The target is cytochrome c from Saprospirales.

Target sequence: MVEDEKPQEAYTGRIKEVQLNDPLDEAMIEKGKSIYELKCSACHKLTDQRVVGPGWKGITKQRDPVWIMNMIVDPDAMLANDPTAQELLKECLVRMPNQNLSDEEARSVLEFMFFNDAKE

Starting nanobody, numbered sequentially along the chain as the target is: QVQLVESGGGLVQAGGSLTLSCVASGRTIRRYVMGWFRQAPGKEREFVAAIRDFPLKTNYADSVKGRFTISRDDAKNTVYLQMNSLKPEETAVYYCAASRIYRADGEGIPADYWGQGTQVTVSS

Modelled complex:
Amino acid sequence: MVEDEKPQEAYTGRIKEVQLNDPLDEAMIEKGKSIYELKCSACHKLTDQRVVGPGWKGITKQRDPVWIMNMIVDPDAMLANDPTAQELLKECLVRMPNQNLSDEEARSVLEFMFFNDAKE
Amino acid sequence: QVQLVESGGGLVQAGGSLTLSCVASGRTIRRYVMGWFRQAPGKEREFVAAIRDFPLKTNYADSVKGRFTISRDDAKNTVYLQMNSLKPEETAVYYCAASRIYRADGEGIPADYWGQGTQVTVSS
């Protein structure tokens, strides 16, 4: 499994680090949910079901938070340079469009992803 | 606030093995990068190993690769450091550390929380 071994050619997008919240930030969850519904839900389910892109169930347990942020804020750069993103493109056959999210908006979407995976 | 308590230190002969434990309280260690650092007398604190929860990844200082193994048990809120083939220069106070910051390169951690440390002494 590619996830069991860290790639040697670790392309790093423009986001270099992410500080996580504990506990999760409720305001960021709500903002992230709104952005998900408006910009992401057409292609991504919150389950493991793939429609156009992969479902988001368990994504925070499969992908590095920094990688997730870079996929949200600059998918074109990630698809051009990151081997993991390129493998996902081969599976989905549809390029993930740039949604023009700010770093703060993307950070809120990430918080919502963590909330979805927590299922408390 | 995360509180970290190390245990398992002690005196061991060179070539021996020792397992350190770090029990966290106050918060779950989920969504934290956990790690071990050490400080020998008169030296700066140095990185030993780190482990992150999702995805599960480990990083080691070059000096300990192949001999030390970091692991975590999130259900017990505990991080372990298995130290094998110990050398006298590894005599130090070993500190457990936790960070909410995930970095792209994965090396080291900018620790937010530190334990009190546990002494490891390796005799020749």

All structures and binding outcomes here are computed predictions, with no measured affinities behind them.

## Round 1

With Y102P in place, predicted binding falls sharply. Binder Tyr102, in CDR3, forms a backbone hydrogen bond with target Val18 and rests against target Leu20 and Pro65. The variant yields no reliable complex. Proline removes both the aromatic ring and the backbone NH, and either loss could matter beside this target strand. The starting design remains the parent sequence.

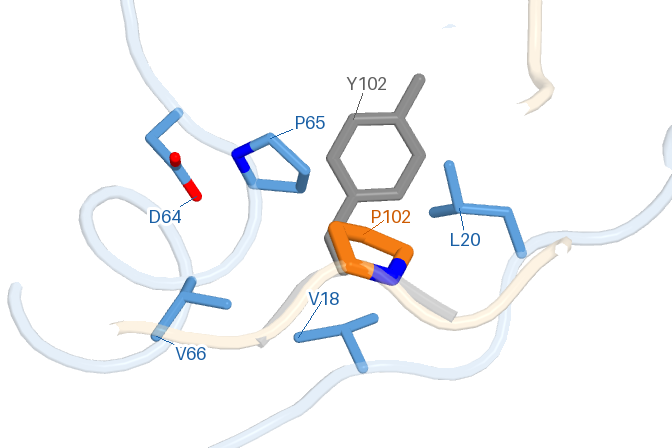
Y102P is shown with target Val18, Leu20, Asp64, Pro65 and Val66, with the old side chain gray, the new one orange and target residues blue. In every panel, a dashed line is a polar contact in that particular model; the discussion ignores those that don't recur across predictions.

## Round 2

For variant D53R, predicted affinity is higher than that of the parent sequence. Neither residue at this CDR2 position touches the target consistently, so direct contacts do not explain the gain. Elsewhere, binder Thr28 gains a hydrogen bond to target Asp22, and binder Phe54 and Pro55 reach target Phe114 and Gln62, respectively. Binder Arg27 and Tyr32 loosen their hold on Asp22, and binder Ala104 loses its packing against target Lys16. D53R is carried forward.

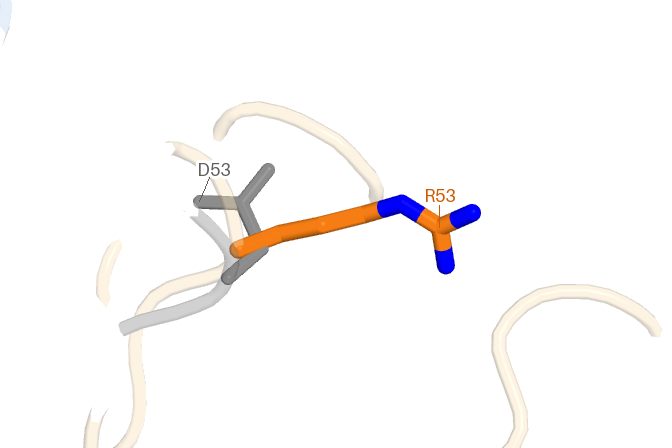
D53R is shown with no target residue near enough to draw.

## Round 3

Per the model, T28N/R31Y/F54Q probably impairs recognition of the target. In CDR1, Asn28 loses the hydrogen bond to target Asp22. Tyr31 meets only target Phe114, whereas Arg31 forms a salt bridge with Asp22 and lies against target Leu20 and Leu24. In CDR2, Gln54 stays beside target Thr60 and Lys61 but leaves Phe114. The lost charge pair is a plausible cause, although this round cannot separate the replacements. None is kept.

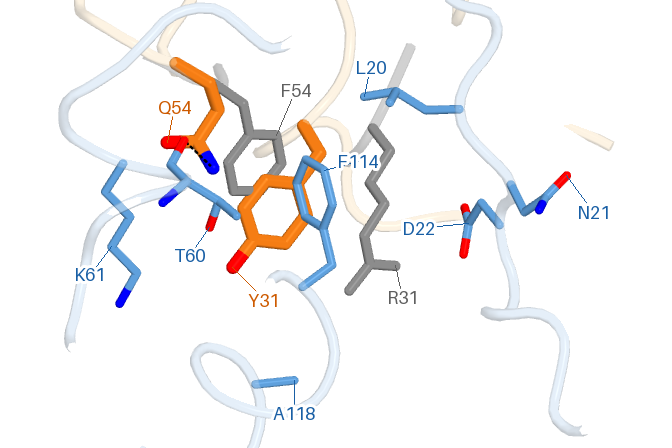
F54Q and R31Y are shown with target Leu20, Asn21, Asp22, Thr60, Lys61 and Phe114.

## Round 4

A change is made to the binder, I101T, and the predicted outcome for binding is essentially no change. Ile101 of CDR3 lies across Glu17 and Gln19 of the target strand, while the smaller threonine reaches only Glu17. Both neighbors are polar, so a large hydrophobic side chain may offer little here. The parent sequence stands.

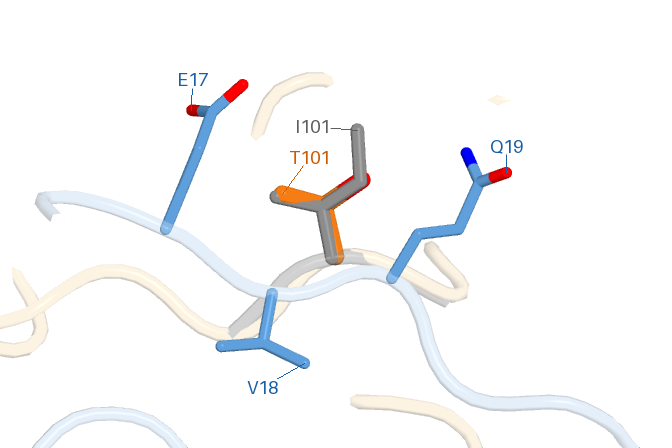
I101T is shown with target Glu17, Val18 and Gln19.

## Round 5

In terms of predicted binding, T28D/R30G/A104V is a step backward from the parent sequence. Binder Asp28 loses the hydrogen bond to target Asp22, and Gly30 removes an arginine that only grazes that residue. Binder Val104 keeps the backbone bond to target Lys16 and extends its packing from target Thr12 to Lys16 and Val66. Making CDR1 more negative near Asp22 may outweigh that added packing, but no replacement is isolated. The set is discarded.

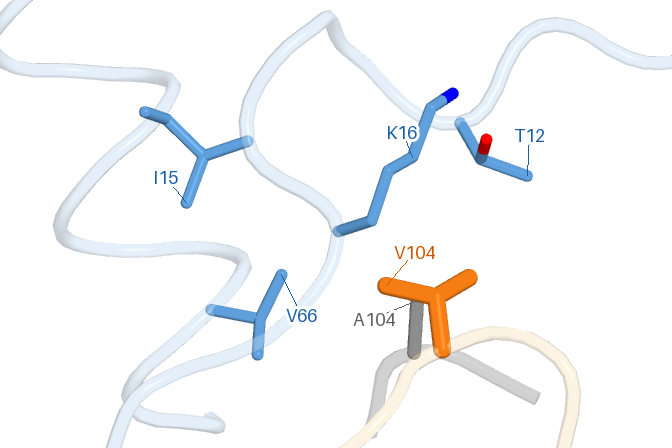
A104V is shown with target Thr12, Ile15, Lys16 and Val66.

## Round 6

The T28N variant's predicted affinity for the target is maintained. Asparagine at this CDR1 position only brushes target Asp22, so the threonine's hydrogen bond appears dispensable. This suggests that the decline in round 3 involves the other replacements, and that losing this bond is not enough to explain round 5. The parent sequence keeps Thr28.

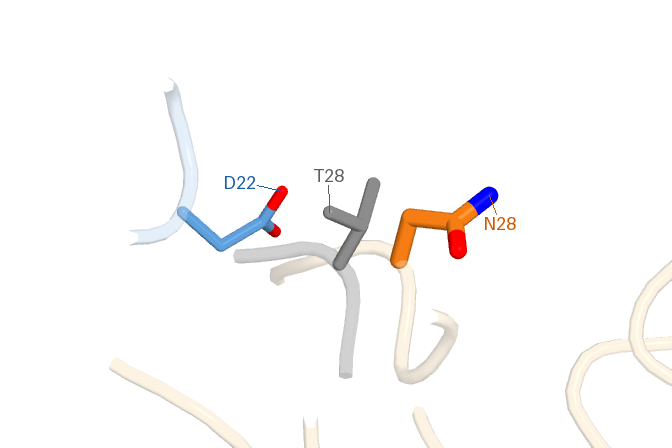
T28N is shown with target Asp22.

## Round 7

With P55G/L56G/I101R in place, predicted binding stays about level. In CDR2, Gly55 trades the proline's packing against target Gln62 and Asp64 for faint contact with target Lys61 and Gln62. Position 56 makes no lasting contact in either form. Binder Arg101 covers target Glu17 and Gln19 as isoleucine does. Binder Arg27 gains a salt bridge to target Asp22 as Thr28 loses its bond there, and binder Arg31 bonds to the backbone of target Asn21. These positions seem tolerant, though the effects could offset one another. Nothing is carried forward.

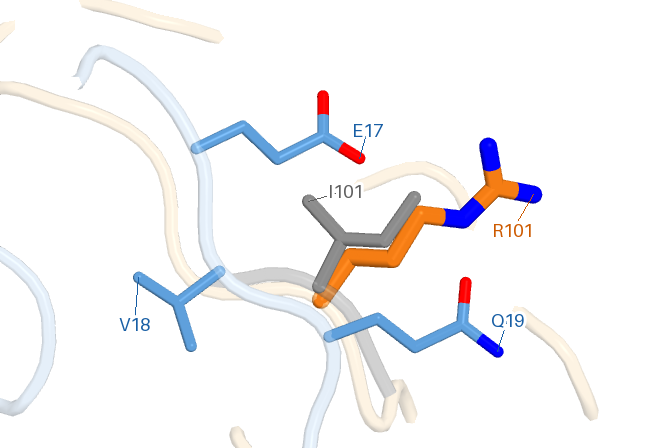
I101R is shown with target Glu17, Val18 and Gln19.

## Round 8

For variant F54K/P55Y/Y102A, predicted affinity is far lower than that of the parent sequence. The model cannot place the binder with confidence, so only the former contacts are known. Binder Phe54 and Pro55 lie along the target surface from Thr60 to Asp64, and Tyr102 covers target Leu20 and Pro65. Removal of the tyrosine ring is a suspect, as in round 1, but the CDR2 replacements may contribute. The variant is dropped.

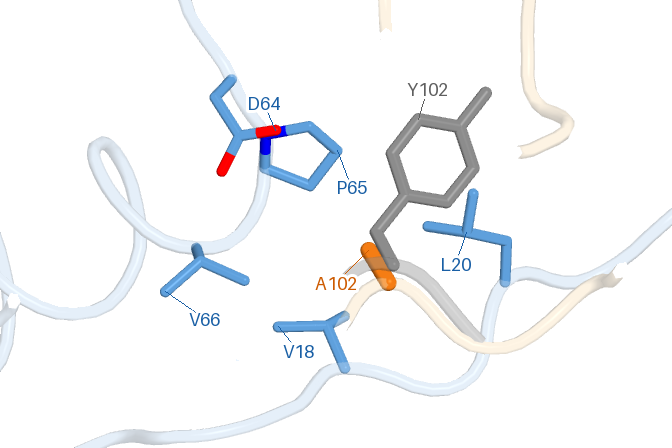
Y102A is shown with target Val18, Leu20, Asp64, Pro65 and Val66.

## Round 9

Per the model, A104R probably leaves recognition of the target intact. Arginine at this CDR3 position still touches target Thr12 but lacks the backbone hydrogen bond to target Lys16. Binder Pro55 gains contact with target Lys61, while the salt bridge from binder Arg52 to target Asp64 disappears. The contacts do not explain why these losses cost so little. Ala104 is retained.

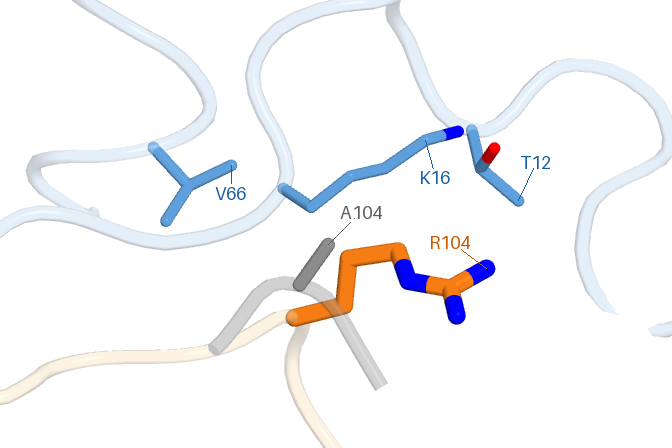
A104R is shown with target Thr12, Lys16 and Val66.

## Round 10

The binder receives F54G/P55D/I101D, and the predicted outcome for binding is a steep decline. No credible bound arrangement emerges. Gly54 removes the ring that meets target Thr60, Lys61 and Phe114, while the new aspartates occupy positions facing target Asp64 and Glu17. Positions 55 and 101 accept neutral or positive substitutes in rounds 4 and 7, so charge repulsion is a reasonable inference, though it cannot be separated from the loss of the ring. The parent sequence is unchanged.

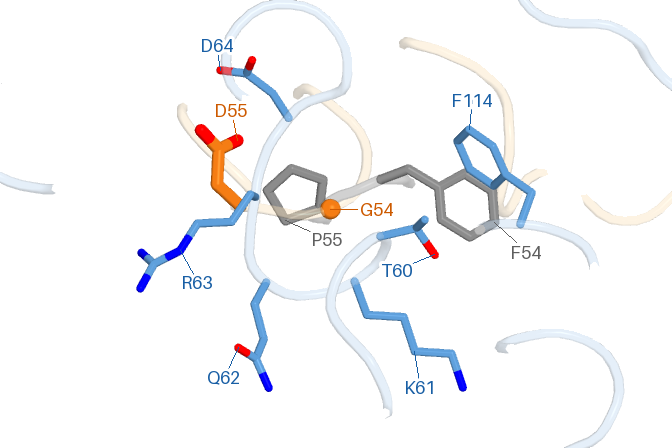
P55D and F54G are shown with target Thr60, Lys61, Gln62, Arg63, Asp64 and Phe114.

## Round 11

In terms of predicted binding, R52I is a large step backward from the parent sequence. Arg52 of CDR2 forms a salt bridge with target Asp64, which isoleucine cannot do, and the modelled complex becomes unreliable. Round 9 loses the same bridge at little cost while keeping the arginine, so its general positive charge or its support of the binder's loops may also matter. Arg52 stays.

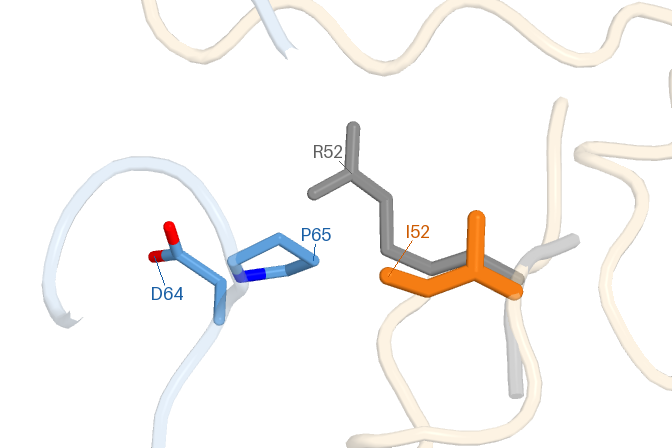
R52I is shown with target Asp64 and Pro65.

## Round 12

The R27Y variant's affinity for the target is predicted to hold steady. In the parent sequence, Arg27 of CDR1 makes only marginal contact with target Asp22, and tyrosine makes no persistent contact at all. There seems to be little to lose at this position in this background. The replacement is not adopted.

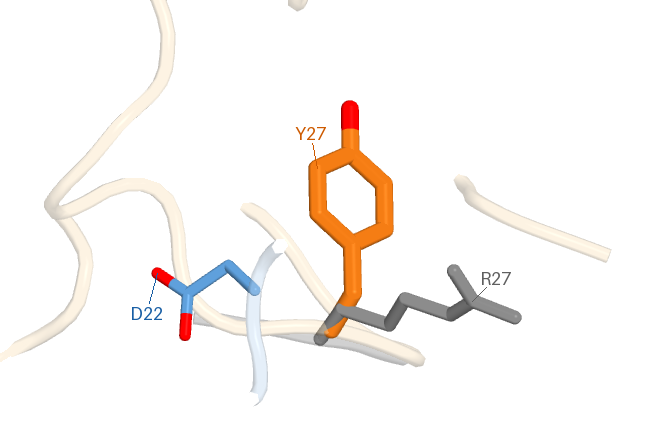
R27Y is shown with target Asp22.

## Round 13

With R30K in place, predicted binding stays much the same. Both side chains at this CDR1 position only skim target Asp22. Lysine preserves the positive charge, which may be all that such a peripheral residue contributes. The parent sequence keeps Arg30.

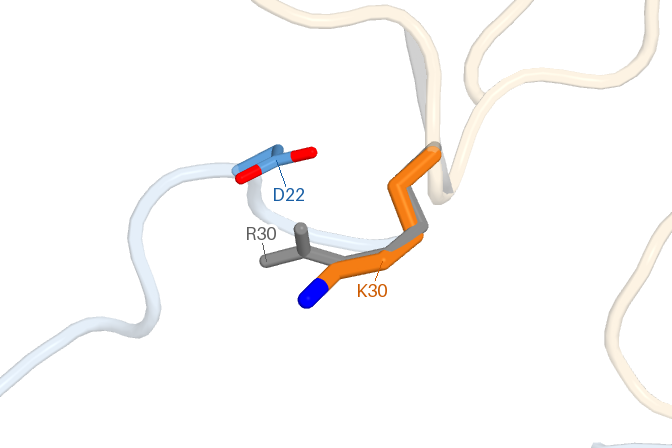
R30K is shown with target Asp22.

## Round 14

For variant Y102G, predicted affinity is far below that of the parent sequence. The model again finds no dependable complex. Unlike proline, glycine retains a backbone NH and could in principle still bond to target Val18. Every replacement tried at binder position 102 removes the ring, which points to its packing against target Leu20 and Pro65 as the important feature, although glycine may also loosen CDR3. Tyr102 stays.

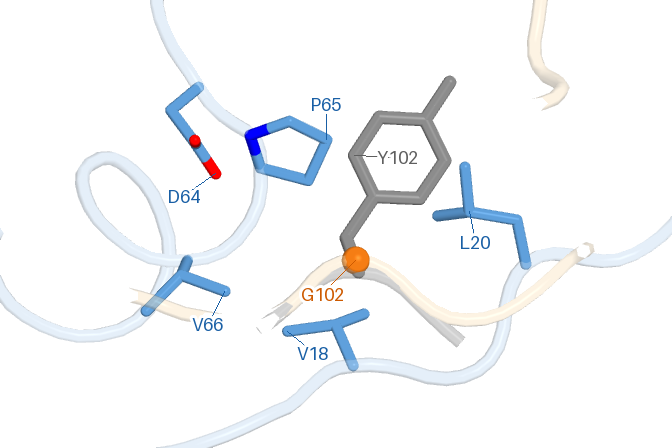
Y102G is shown with target Val18, Leu20, Asp64, Pro65 and Val66.

## Round 15

Per the model, R103F probably impairs recognition of the target severely. Arg103 of CDR3 forms a salt bridge with target Glu17, whereas phenylalanine merely lies against it. Binder Arg100 gains a hydrogen bond to the backbone of target Leu20, and binder Ala104 gains contact with target Lys16, but these do not compensate. The glutamate appears to need a charged partner. The variant is set aside.

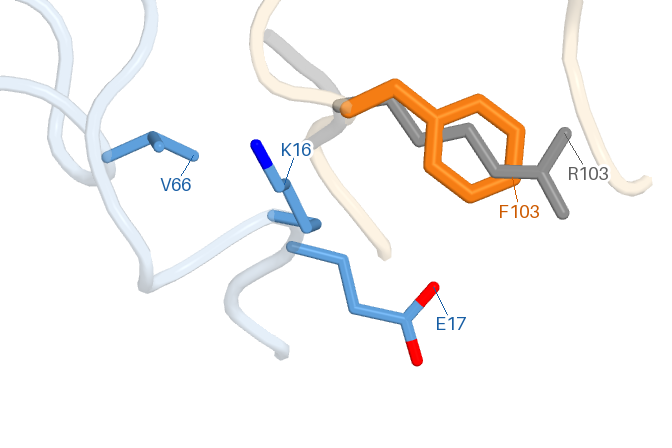
R103F is shown with target Lys16, Glu17 and Val66.

## Round 16

The binder is changed by T28N/P55L/R100K, and the predicted outcome for binding is an improvement. Binder Asn28 again gives up the bond to target Asp22. Leu55 keeps contact with target Gln62, leaves Asp64 and forms a backbone hydrogen bond with target Lys61, plausibly through the NH that proline lacks. Lys100 retains the backbone bond to target Leu20 but sheds the packing against Gln19 and Leu20.

Elsewhere, binder Arg27 forms a salt bridge with target Asp22 and reaches Pro23, while binder Phe54 moves off target Thr60 and Phe114. T28N alone is neutral in round 6, so the gain probably involves P55L, R100K or the combination. All three enter the parent sequence.

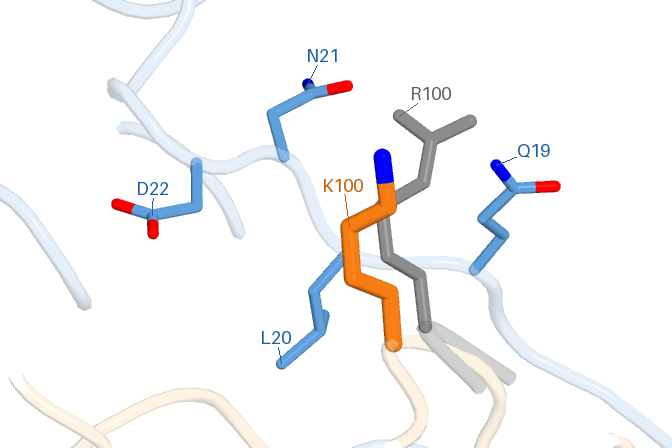
R100K is shown with target Gln19, Leu20, Asn21 and Asp22.

## Round 17

In terms of predicted binding, R31Y is a major step backward from the parent sequence. Binder Arg31 pairs with target Asp22, bonds to the backbone of Asn21 and lies against Leu24 and Phe114. Tyrosine keeps only the Phe114 contact, and binder Arg27 also leaves target Pro23. The site seems to require arginine's combination of length, charge and hydrogen bond donors, which supports R31Y as a cause of the decline in round 3. Arg31 is retained.

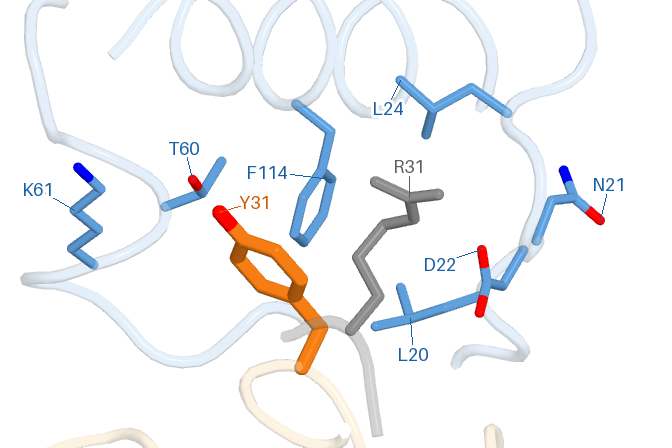
R31Y is shown with target Leu20, Asn21, Asp22, Leu24, Thr60, Lys61 and Phe114.

## Round 18

The F54Q variant's predicted affinity for the target increases. Binder Phe54 now lies against target Gln62, Arg63 and Asp64. Glutamine adds a hydrogen bond to the backbone of target Thr60 and contacts Lys61, Arg63, Asp64 and Pro65. An amide probably suits this largely polar surface better than a phenyl ring. The same replacement appears in round 3, where R31Y or the different background may have masked any benefit. F54Q is kept.

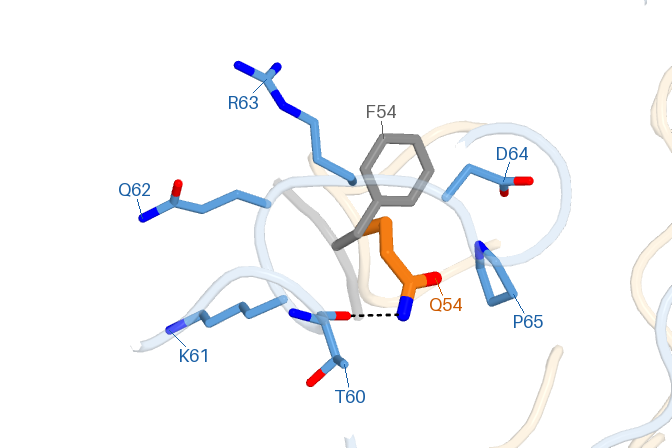
F54Q is shown with target Thr60, Lys61, Gln62, Arg63, Asp64 and Pro65.

## Final design and target preferences

The best design carries T28N/D53R/F54Q/P55L/R100K. It is predicted to bind far better than the starting nanobody, and its interface is modelled with confidence.

Final sequence: QVQLVESGGGLVQAGGSLTLSCVASGRNIRRYVMGWFRQAPGKEREFVAAIRRQLLKTNYADSVKGRFTISRDDAKNTVYLQMNSLKPEETAVYYCAASKIYRADGEGIPADYWGQGTQVTVSS

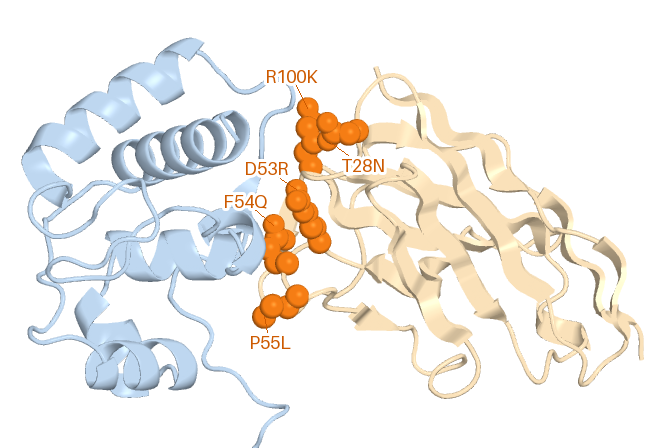
The whole final complex is shown with the target pale blue, the binder pale orange and the side chains that differ from the start as orange spheres.

The predictions favor a binder that meets the target's acidic residues with arginines: binder Arg31 at Asp22, Arg52 at Asp64 and Arg103 at Glu17. They also favor Tyr102 over target Leu20 and Pro65, within a CDR3 whose backbone bonds to target Lys16, Val18 and Leu20.

In CDR2, the model prefers glutamine at position 54, bonded to the backbone of target Thr60. It also prefers arginine to aspartate at position 53, for unclear reasons, since Arg53 ends up beside the like-charged target Lys61. Leu55 and Lys100 are supported only as part of a group. Binder positions 27, 28, 30, 101 and 104 tolerate at least some replacements in the backgrounds tested.

The predictions argue against exchanging Arg31, Arg52 or Arg103 for hydrophobic or aromatic residues, and against removing the ring of Tyr102. More tentatively, since the evidence comes from combined replacements, they disfavor new acidic side chains facing target Glu17, Asp22 or Asp64.